# Antibody Fv variants against a Rhizobium DUF982 protein

The binder covers a mixed surface of a DUF982 domain-containing protein from Rhizobium, where helices and neighbouring loops expose hydrophobic side chains among acidic and basic ones. All structures and outcomes here are computed predictions, with no laboratory measurement behind them.

Target sequence: MPNDAWDAPVNVSFPHLDRQIVSGPFEAMTCLTDRWPNMSGLKFLRARMACKAALDGRLPAHDARAVFIEAVDEAGGRTH

Starting Fv: VH: EVQLQQSGTVLARPGTSVKMSCKASGYTFTGYKMHWVKQRPGQGLEWIGSIRPANGQTNYKQKFKGKAKLTAVTSASTAYMEVNSLTNEDSAVYYCTRLMFTLYGNYWGQGTLVTVSA VL: DIQMTQTTSSLSASLGDRVTIGCRASQDADVFLNWYQQKPDGAVRLLIYYIKRLQSGVPSRFSGSGSGTHFSLTISNLEQEDIGTYFCHQRDVFLATFGSGTKLEIK

Predicted complex (target, then binder):
């Protein structure tokens, strides 16, 4: 399998949604696609681009992790 | 275990409406989109639309806008689809599905058969 | 709307054969490009996600490949249980689309 797991998964919570463990760029992209409360925001768009770039091998997976965390914060979620 | 239990077979007349249900269990209903898929006899799978149960937001394939209406009742963990102005072309099996493809799996309901006849 | 084309509507093969099913997308869609199997009884399951990643519980004789707008599903060492119809599928944030399907029969 392609190496797309983060060494440290991100535990994401949003108001009114259950917690989700996000273990890599693919799970992050799924979360951004299916579970995001608001599909508009600079960090949201950057996170989708970064996660896709990581999946394509154009960006280190760890760099996408940082951008994803920023998007969670922008959307009013929390990370652990 | 995740389950999507759909309502039973419907025999309907042209020009009427049908409302079918999809009851979810084994996961947090508001955490995932619910998708609906149509399959006419001998034909392929056709995506109708989706709903986000947490806020009621819907997206429809263009041909189903105004034809299908997706709703959800979060207290009952149940998604609904209403198909109006029924014609013979609406005779199909209708599936609800999460269409997820990650760690939580991809789950389909058993389908609801709708038969429209004069 | 996204269009997904599977030009082969049916395919007949023998047990043990290697078969390849093609799929073409109307736009670049290589993030959420999936393959589903529908058994004769109507049950649908996910086989492949993100072009080539096997879903849990799917035998390794299934593989996916492709990029851009051209994708394929390959089944090596065909088994009786592989009878069914295979659909490629694409989605984005708002919309989803299935290919027309390829029915696989075993002689």

Numbering is sequential along each chain. Binder residues are marked VH or VL, and unmarked residues belong to the target. Each variant is compared with the template, the best design so far, and its replacements carry forward only if it becomes the template.

## 1. VH G31R + VL D30L

The VH Gly31 backbone hydrogen-bonds to Arg35, and VL Asp30 forms a salt bridge with Lys52. The variant's predicted interaction loses strength against the starting template. No reliable pose emerges, so neither replacement can be singled out.

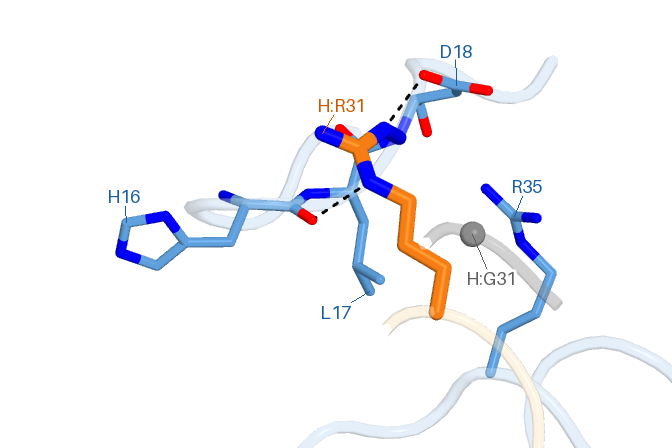
VH G31R near Asp18 and Arg35, with the old side chain gray, the new one orange and target residues blue. These views use one predicted model apiece and draw its polar contacts as dashes; the text goes by what most predictions agree on, which may be fewer bonds.

## 2. VH G31S + VH M100S

VH Gly31 bonds to Arg35, while VH Met100 only grazes Thr30 and Asp34. This variant is expected to bind more tightly and becomes the template. VH Ser31 keeps the Arg35 bond and adds one to the Asp18 backbone, and VH Phe101 settles against Thr30. Either gain may contribute.

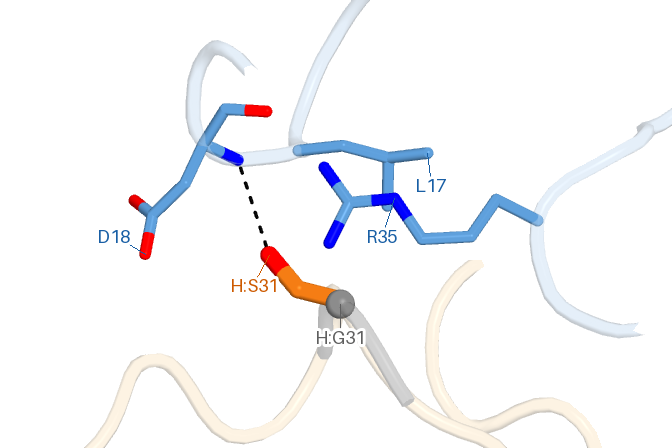
VH G31S beside Leu17, Asp18 and Arg35.

## 3. VL R91H + VL V93P

VL Arg91 pairs with Asp34, and VL Val93 lies against Thr33, Met39 and Arg48. The prediction rates variant and template as equivalent. VL His91 hydrogen-bonds to Asp34 and VL Pro93 additionally reaches Phe44, perhaps offsetting lost salt bridges to Asp34 and Asp4.

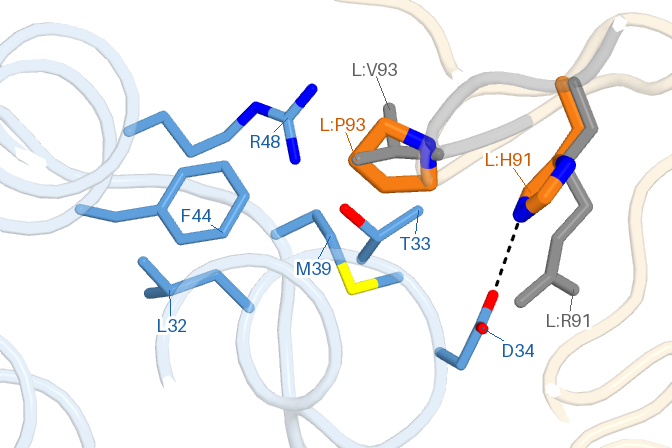
VL R91H + VL V93P with Asp34, Met39 and Phe44.

## 4. VH T102I + VL R53Y

VH Thr102 brushes Phe26, and VL Arg53 forms a salt bridge with Asp4. The variant is predicted to bind about as tightly as the template. VH Ile102 contacts Met1 and Phe26, and VL Tyr53 contacts Met1 and Pro2, apparently an even trade of charge pairing for packing.

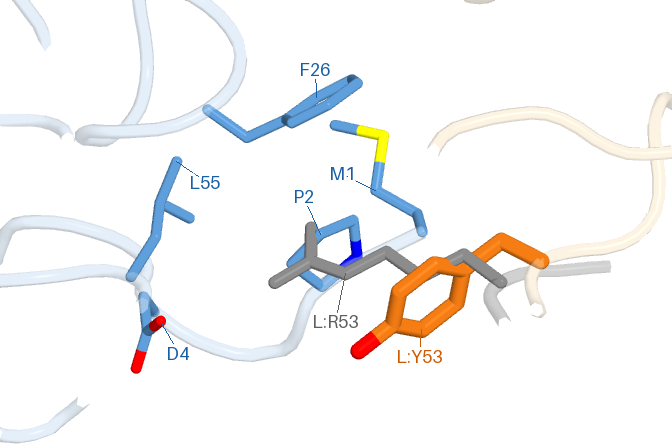
VL R53Y near Met1, Pro2 and Asp4.

## 5. VH T102E + VL F32L + VL Y50R

VH Thr102 grazes Phe26, and VL Phe32 covers Phe26, Met29 and Thr33. VL Tyr50 touches Phe26 and Leu55 and hydrogen-bonds to Asp56. The modelled interaction keeps roughly the template's strength. VL Leu32 loses Met29 and VH Glu102 merely skims Thr30, but a salt bridge from VL Arg50 to Asp4 may compensate.

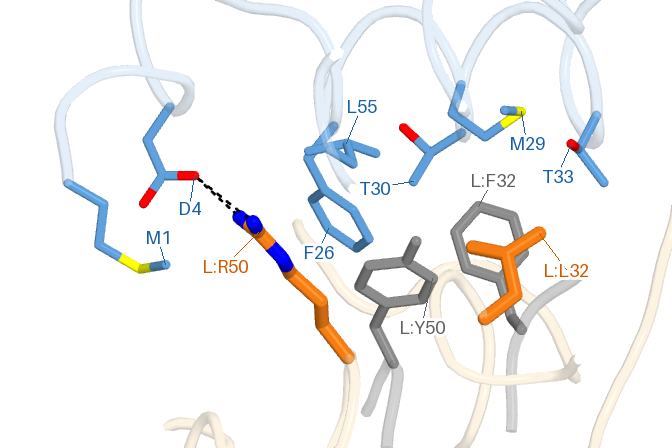
VL F32L + VL Y50R with Asp4, Phe26 and Met29.

## 6. VL F32E

VL Phe32 rests on Phe26, Met29 and Thr33. With glutamate there, the binder is expected to bind less tightly. The new side chain hardly reaches Met29 and Thr33, so it probably gives up packing without finding a charged partner in this template.

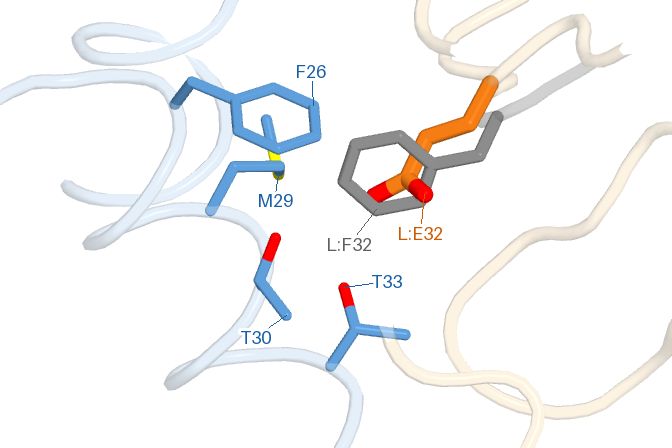
VL F32E beside Phe26, Met29 and Thr33.

## 7. VL F32Y + VL Y50L

Both original rings contact Phe26, and VL Tyr50 also engages Leu55 and Asp56. The computed result is far worse than the template's. Disturbed aromatic packing is a possible cause, but there is no dependable pose to show it.

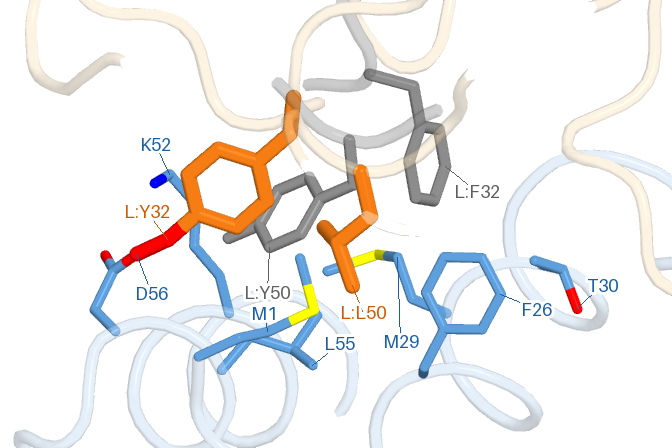
VL F32Y + VL Y50L near Phe26, Leu55 and Asp56.

## 8. VH T30A + VH S31T + VL V31T

VH Thr30 bonds to the His16 backbone, VH Ser31 bonds to Asp18 and Arg35, and VL Val31 has no stable contact. Predicted binding is about as tight as the template's. VH Thr31 holds Asp18, and new hydrogen bonds, including VL Thr31 to Lys52, may balance those lost at His16 and Arg35.

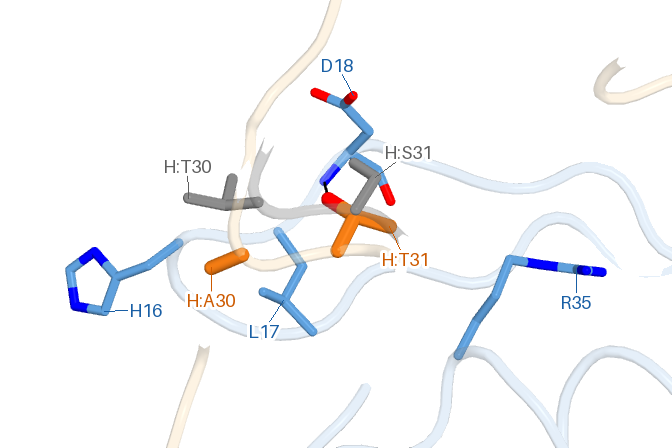
VH T30A + VH S31T with His16, Asp18 and Arg35.

## 9. VH S31Y + VH R52Y + VL Y49F

VH Ser31 bonds to Asp18 and Arg35, VH Arg52 bonds to the Asp34 and Trp36 backbones, and VL Tyr49 touches Phe26. The modelled interaction weakens relative to the template. Both new tyrosines pack against target loops and VL Phe49 retains Phe26, but VH Thr28 loses Asp18 and VH Thr30 its His16 bond. The added bulk may displace CDR-H1.

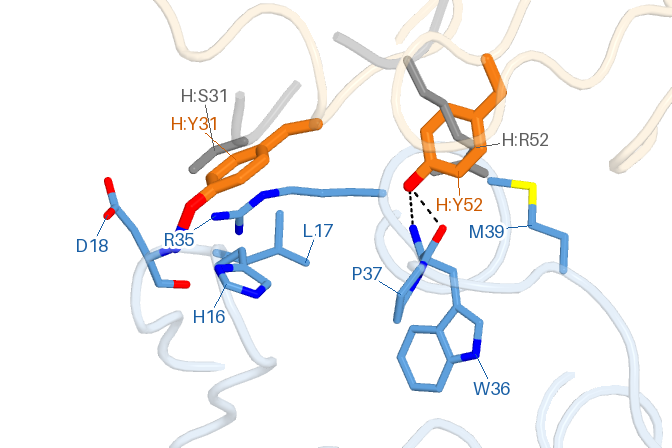
VH S31Y + VH R52Y among Leu17, Asp18, Trp36 and Pro37.

## 10. VH T28I + VH S100K

VH Thr28 hydrogen-bonds to Asp18, and VH Ser100 lightly contacts Asp34. With these replacements, looser binding is expected. VH Ile28 still touches Asp18 but lacks the bonding hydroxyl, while VH Lys100 lies on Thr30 without pairing with Asp34. Either could be responsible.

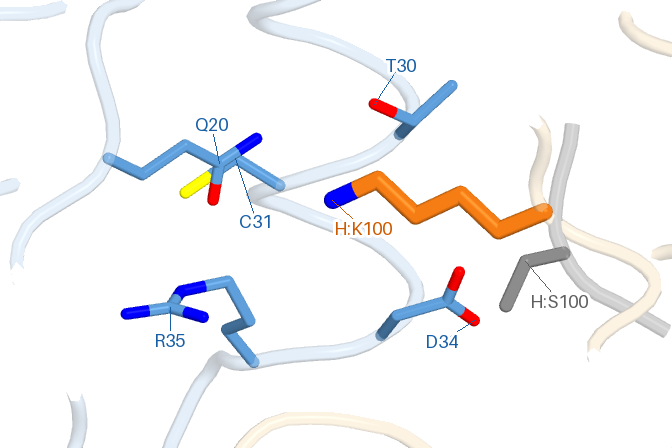
VH S100K near Thr30, Asp34 and Arg35.

## 11. VL D30V + VL F32N

VL Asp30 grazes Lys52, and VL Phe32 covers Phe26, Met29 and Thr33. The prediction places this variant far below the template. Its pose is uncertain, so lost hydrophobic packing is only a tentative explanation.

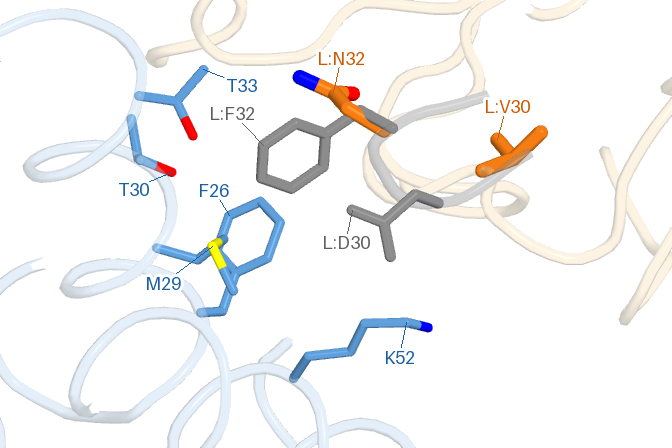
VL D30V + VL F32N with Phe26, Met29 and Lys52.

## 12. VH R52L

VH Arg52 hydrogen-bonds to the Asp34 and Trp36 backbones. The variant is predicted to bind more tightly and becomes the template. VH Leu52 only brushes Trp36 and Pro37, but VH Ser31, VH Tyr32 and VH Lys33 gain contacts with Leu17, Arg35 and Asp34, respectively. A smaller, neutral side chain plausibly lets CDR-H1 sit closer.

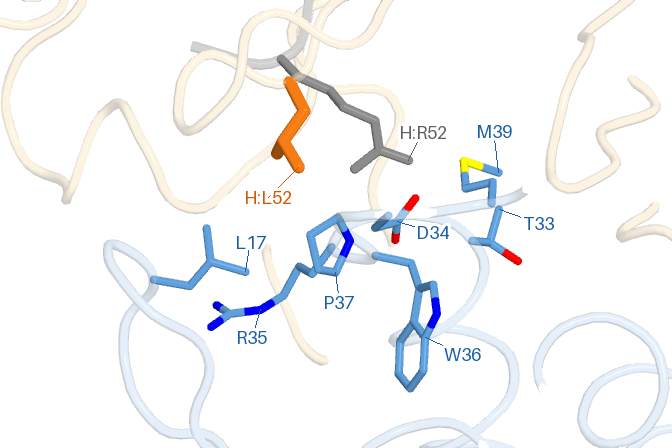
VH R52L beside Asp34, Trp36 and Pro37.

## 13. VH L99R

VH Leu99 makes only marginal contact with Asp34. The computed interaction loses much strength against the template. No trustworthy pose results, and the contacts do not explain the drop. The leucine may help shape CDR-H3.

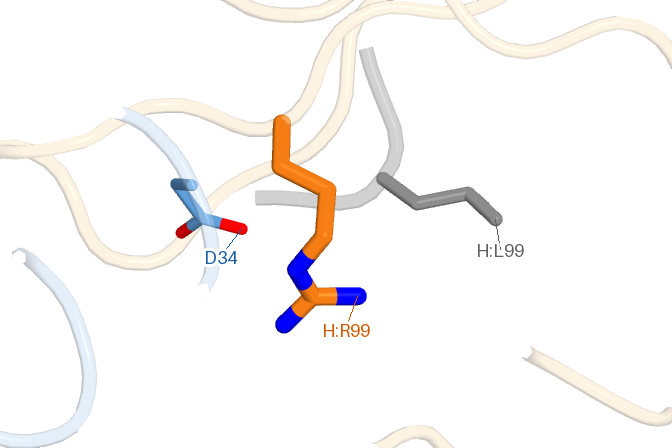
VH L99R near Asp34, with the variant overlaid on the template's pose.

## 14. VH T30A + VH K33Y + VL K52S

VH Thr30 bonds to the His16 backbone, VH Lys33 engages Thr33 and Asp34, and VL Lys52 has no persistent contact. Tighter binding is expected, and this variant becomes the template. VH Tyr33 keeps the backbone bond with Asp34, reaches Met39 and bonds to the Trp36 backbone. The other two replacements make little or no contact, although their effects are not separated.

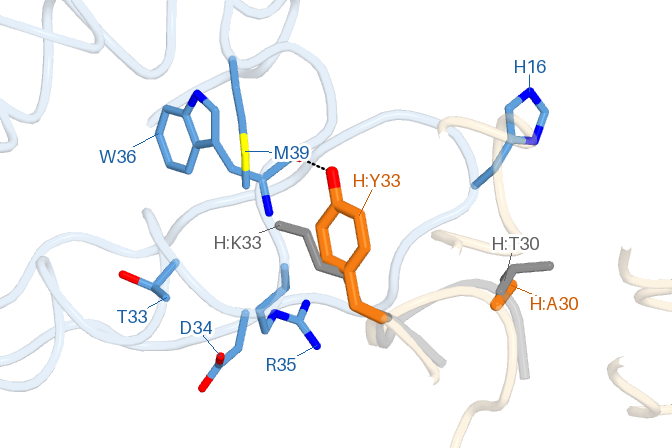
VH T30A + VH K33Y with His16, Asp34, Trp36 and Met39.

## 15. VH A54G + VH T102S + VH L103E

VH Ala54 touches Leu17, VH Leu103 touches Glu27, and VH Thr102 now lacks a stable contact. The variant is predicted to be better and takes over as template. VH Ser102 meets Phe26, while VH Gly54 and VH Glu103 give up packing. VH Tyr33 and VH Leu52 gain contact with Arg35, suggesting that the binder reseats as a whole.

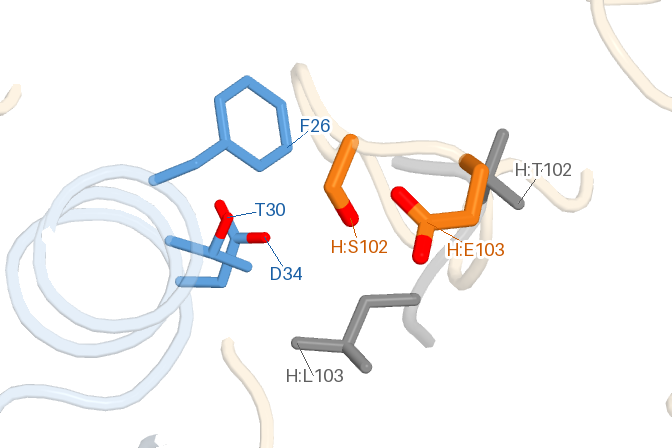
VH T102S + VH L103E near Phe26 and Thr30, with the preceding binder overlaid on the variant's pose.

## 16. VH T28S + VH F101Y + VL Y49R

VH Thr28 bonds to Asp18, VH Phe101 spans Phe26, Met29, Thr30 and Thr33, and VL Tyr49 rests on Phe26. The variant is modelled as binding less tightly than the template. VH Ser28 preserves its contacts, but VH Tyr101 keeps only Thr33 and VL Arg49 scarcely meets Phe26. The more polar side chains probably suit this hydrophobic patch poorly.

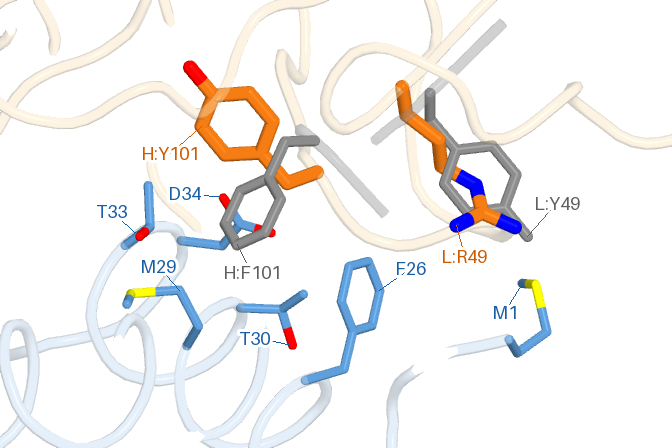
VH F101Y + VL Y49R with Phe26, Met29 and Thr33.

## 17. VL F32E + VL R91H

VL Phe32 now packs against Met29 alone, while VL Arg91 engages Thr33 and pairs with Asp34. The predicted interaction gains strength, making this variant the template. VL Glu32 forms salt bridges with Arg48 and Lys52, and VL His91 stays against Thr33.

The same glutamate is unfavorable in variant 6. Removing the nearby VL Arg91 may free it to pair with the target, and VH Phe101 now covers the hydrophobic patch. Because the templates differ, these explanations cannot be separated.

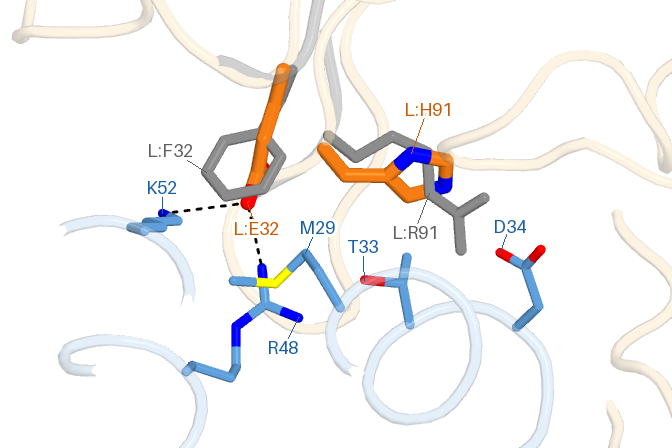
VL F32E + VL R91H among Thr33, Asp34, Arg48 and Lys52.

## 18. VH S100M

VH Ser100 now hydrogen-bonds to Asp34. With methionine restored, the binder is expected to bind less tightly. VH Met100 leans on Asp34 without that bond, suggesting that a small hydroxyl group better suits the acidic residue.

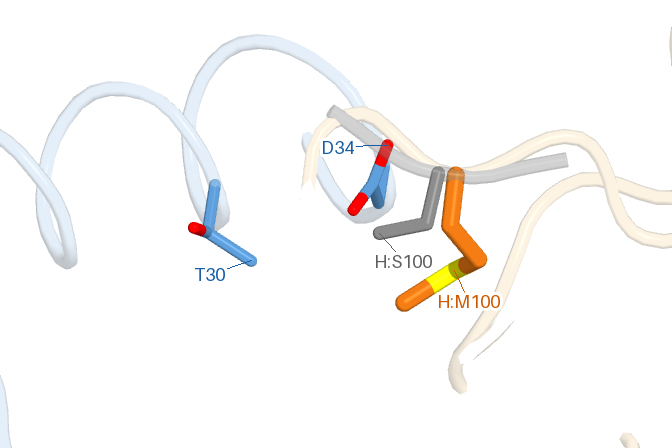
VH S100M beside Thr30 and Asp34.

## The best design and the target's preferences

Variant 17 is the best overall and is predicted to bind far better than the start. It carries VH T30A + G31S + K33Y + R52L + A54G + M100S + T102S + L103E and VL F32E + K52S + R91H.

Final Fv: VH: EVQLQQSGTVLARPGTSVKMSCKASGYTFASYYMHWVKQRPGQGLEWIGSILPGNGQTNYKQKFKGKAKLTAVTSASTAYMEVNSLTNEDSAVYYCTRLSFSEYGNYWGQGTLVTVSA VL: DIQMTQTTSSLSASLGDRVTIGCRASQDADVELNWYQQKPDGAVRLLIYYISRLQSGVPSRFSGSGSGTHFSLTISNLEQEDIGTYFCHQHDVFLATFGSGTKLEIK

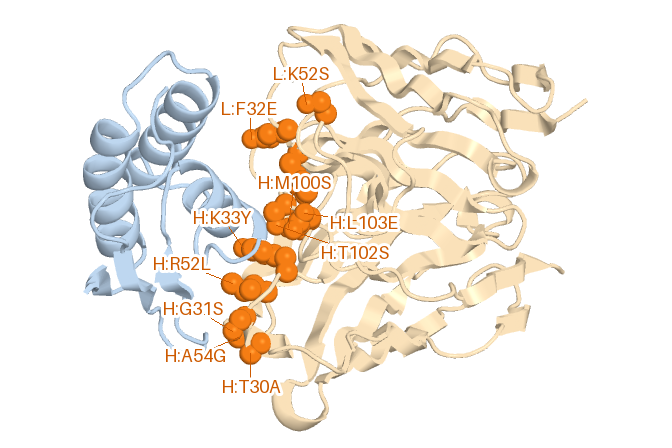
The final complex, with the target pale blue, the binder pale orange and side chains that differ from the start as orange spheres.

On the helical patch around Phe26, Met29 and Leu55, the predictions favor aromatic cover from VH Phe101, VL Tyr49 and VL Tyr50. Beside it, they favor an acid at VL 32 facing Arg48 and Lys52, a benefit seen only with VL His91 in the later template.

Along the target loops, they favor small hydroxyl side chains at VH 28 and VH 31 for Asp18, with another at VH 100 for Asp34. Tyrosine at VH 33 and a compact hydrophobic residue at VH 52 fit the stretch from Asp34 to Met39. Single replacements support VH Leu52 and VH Ser100, whereas the other preferences rest on combined replacements and modelled contacts.

The predictions disfavor arginine at VH 99, variants with bulky residues at VH 31 or VH 100, and the loss of packing around Phe26 without a compensating contact.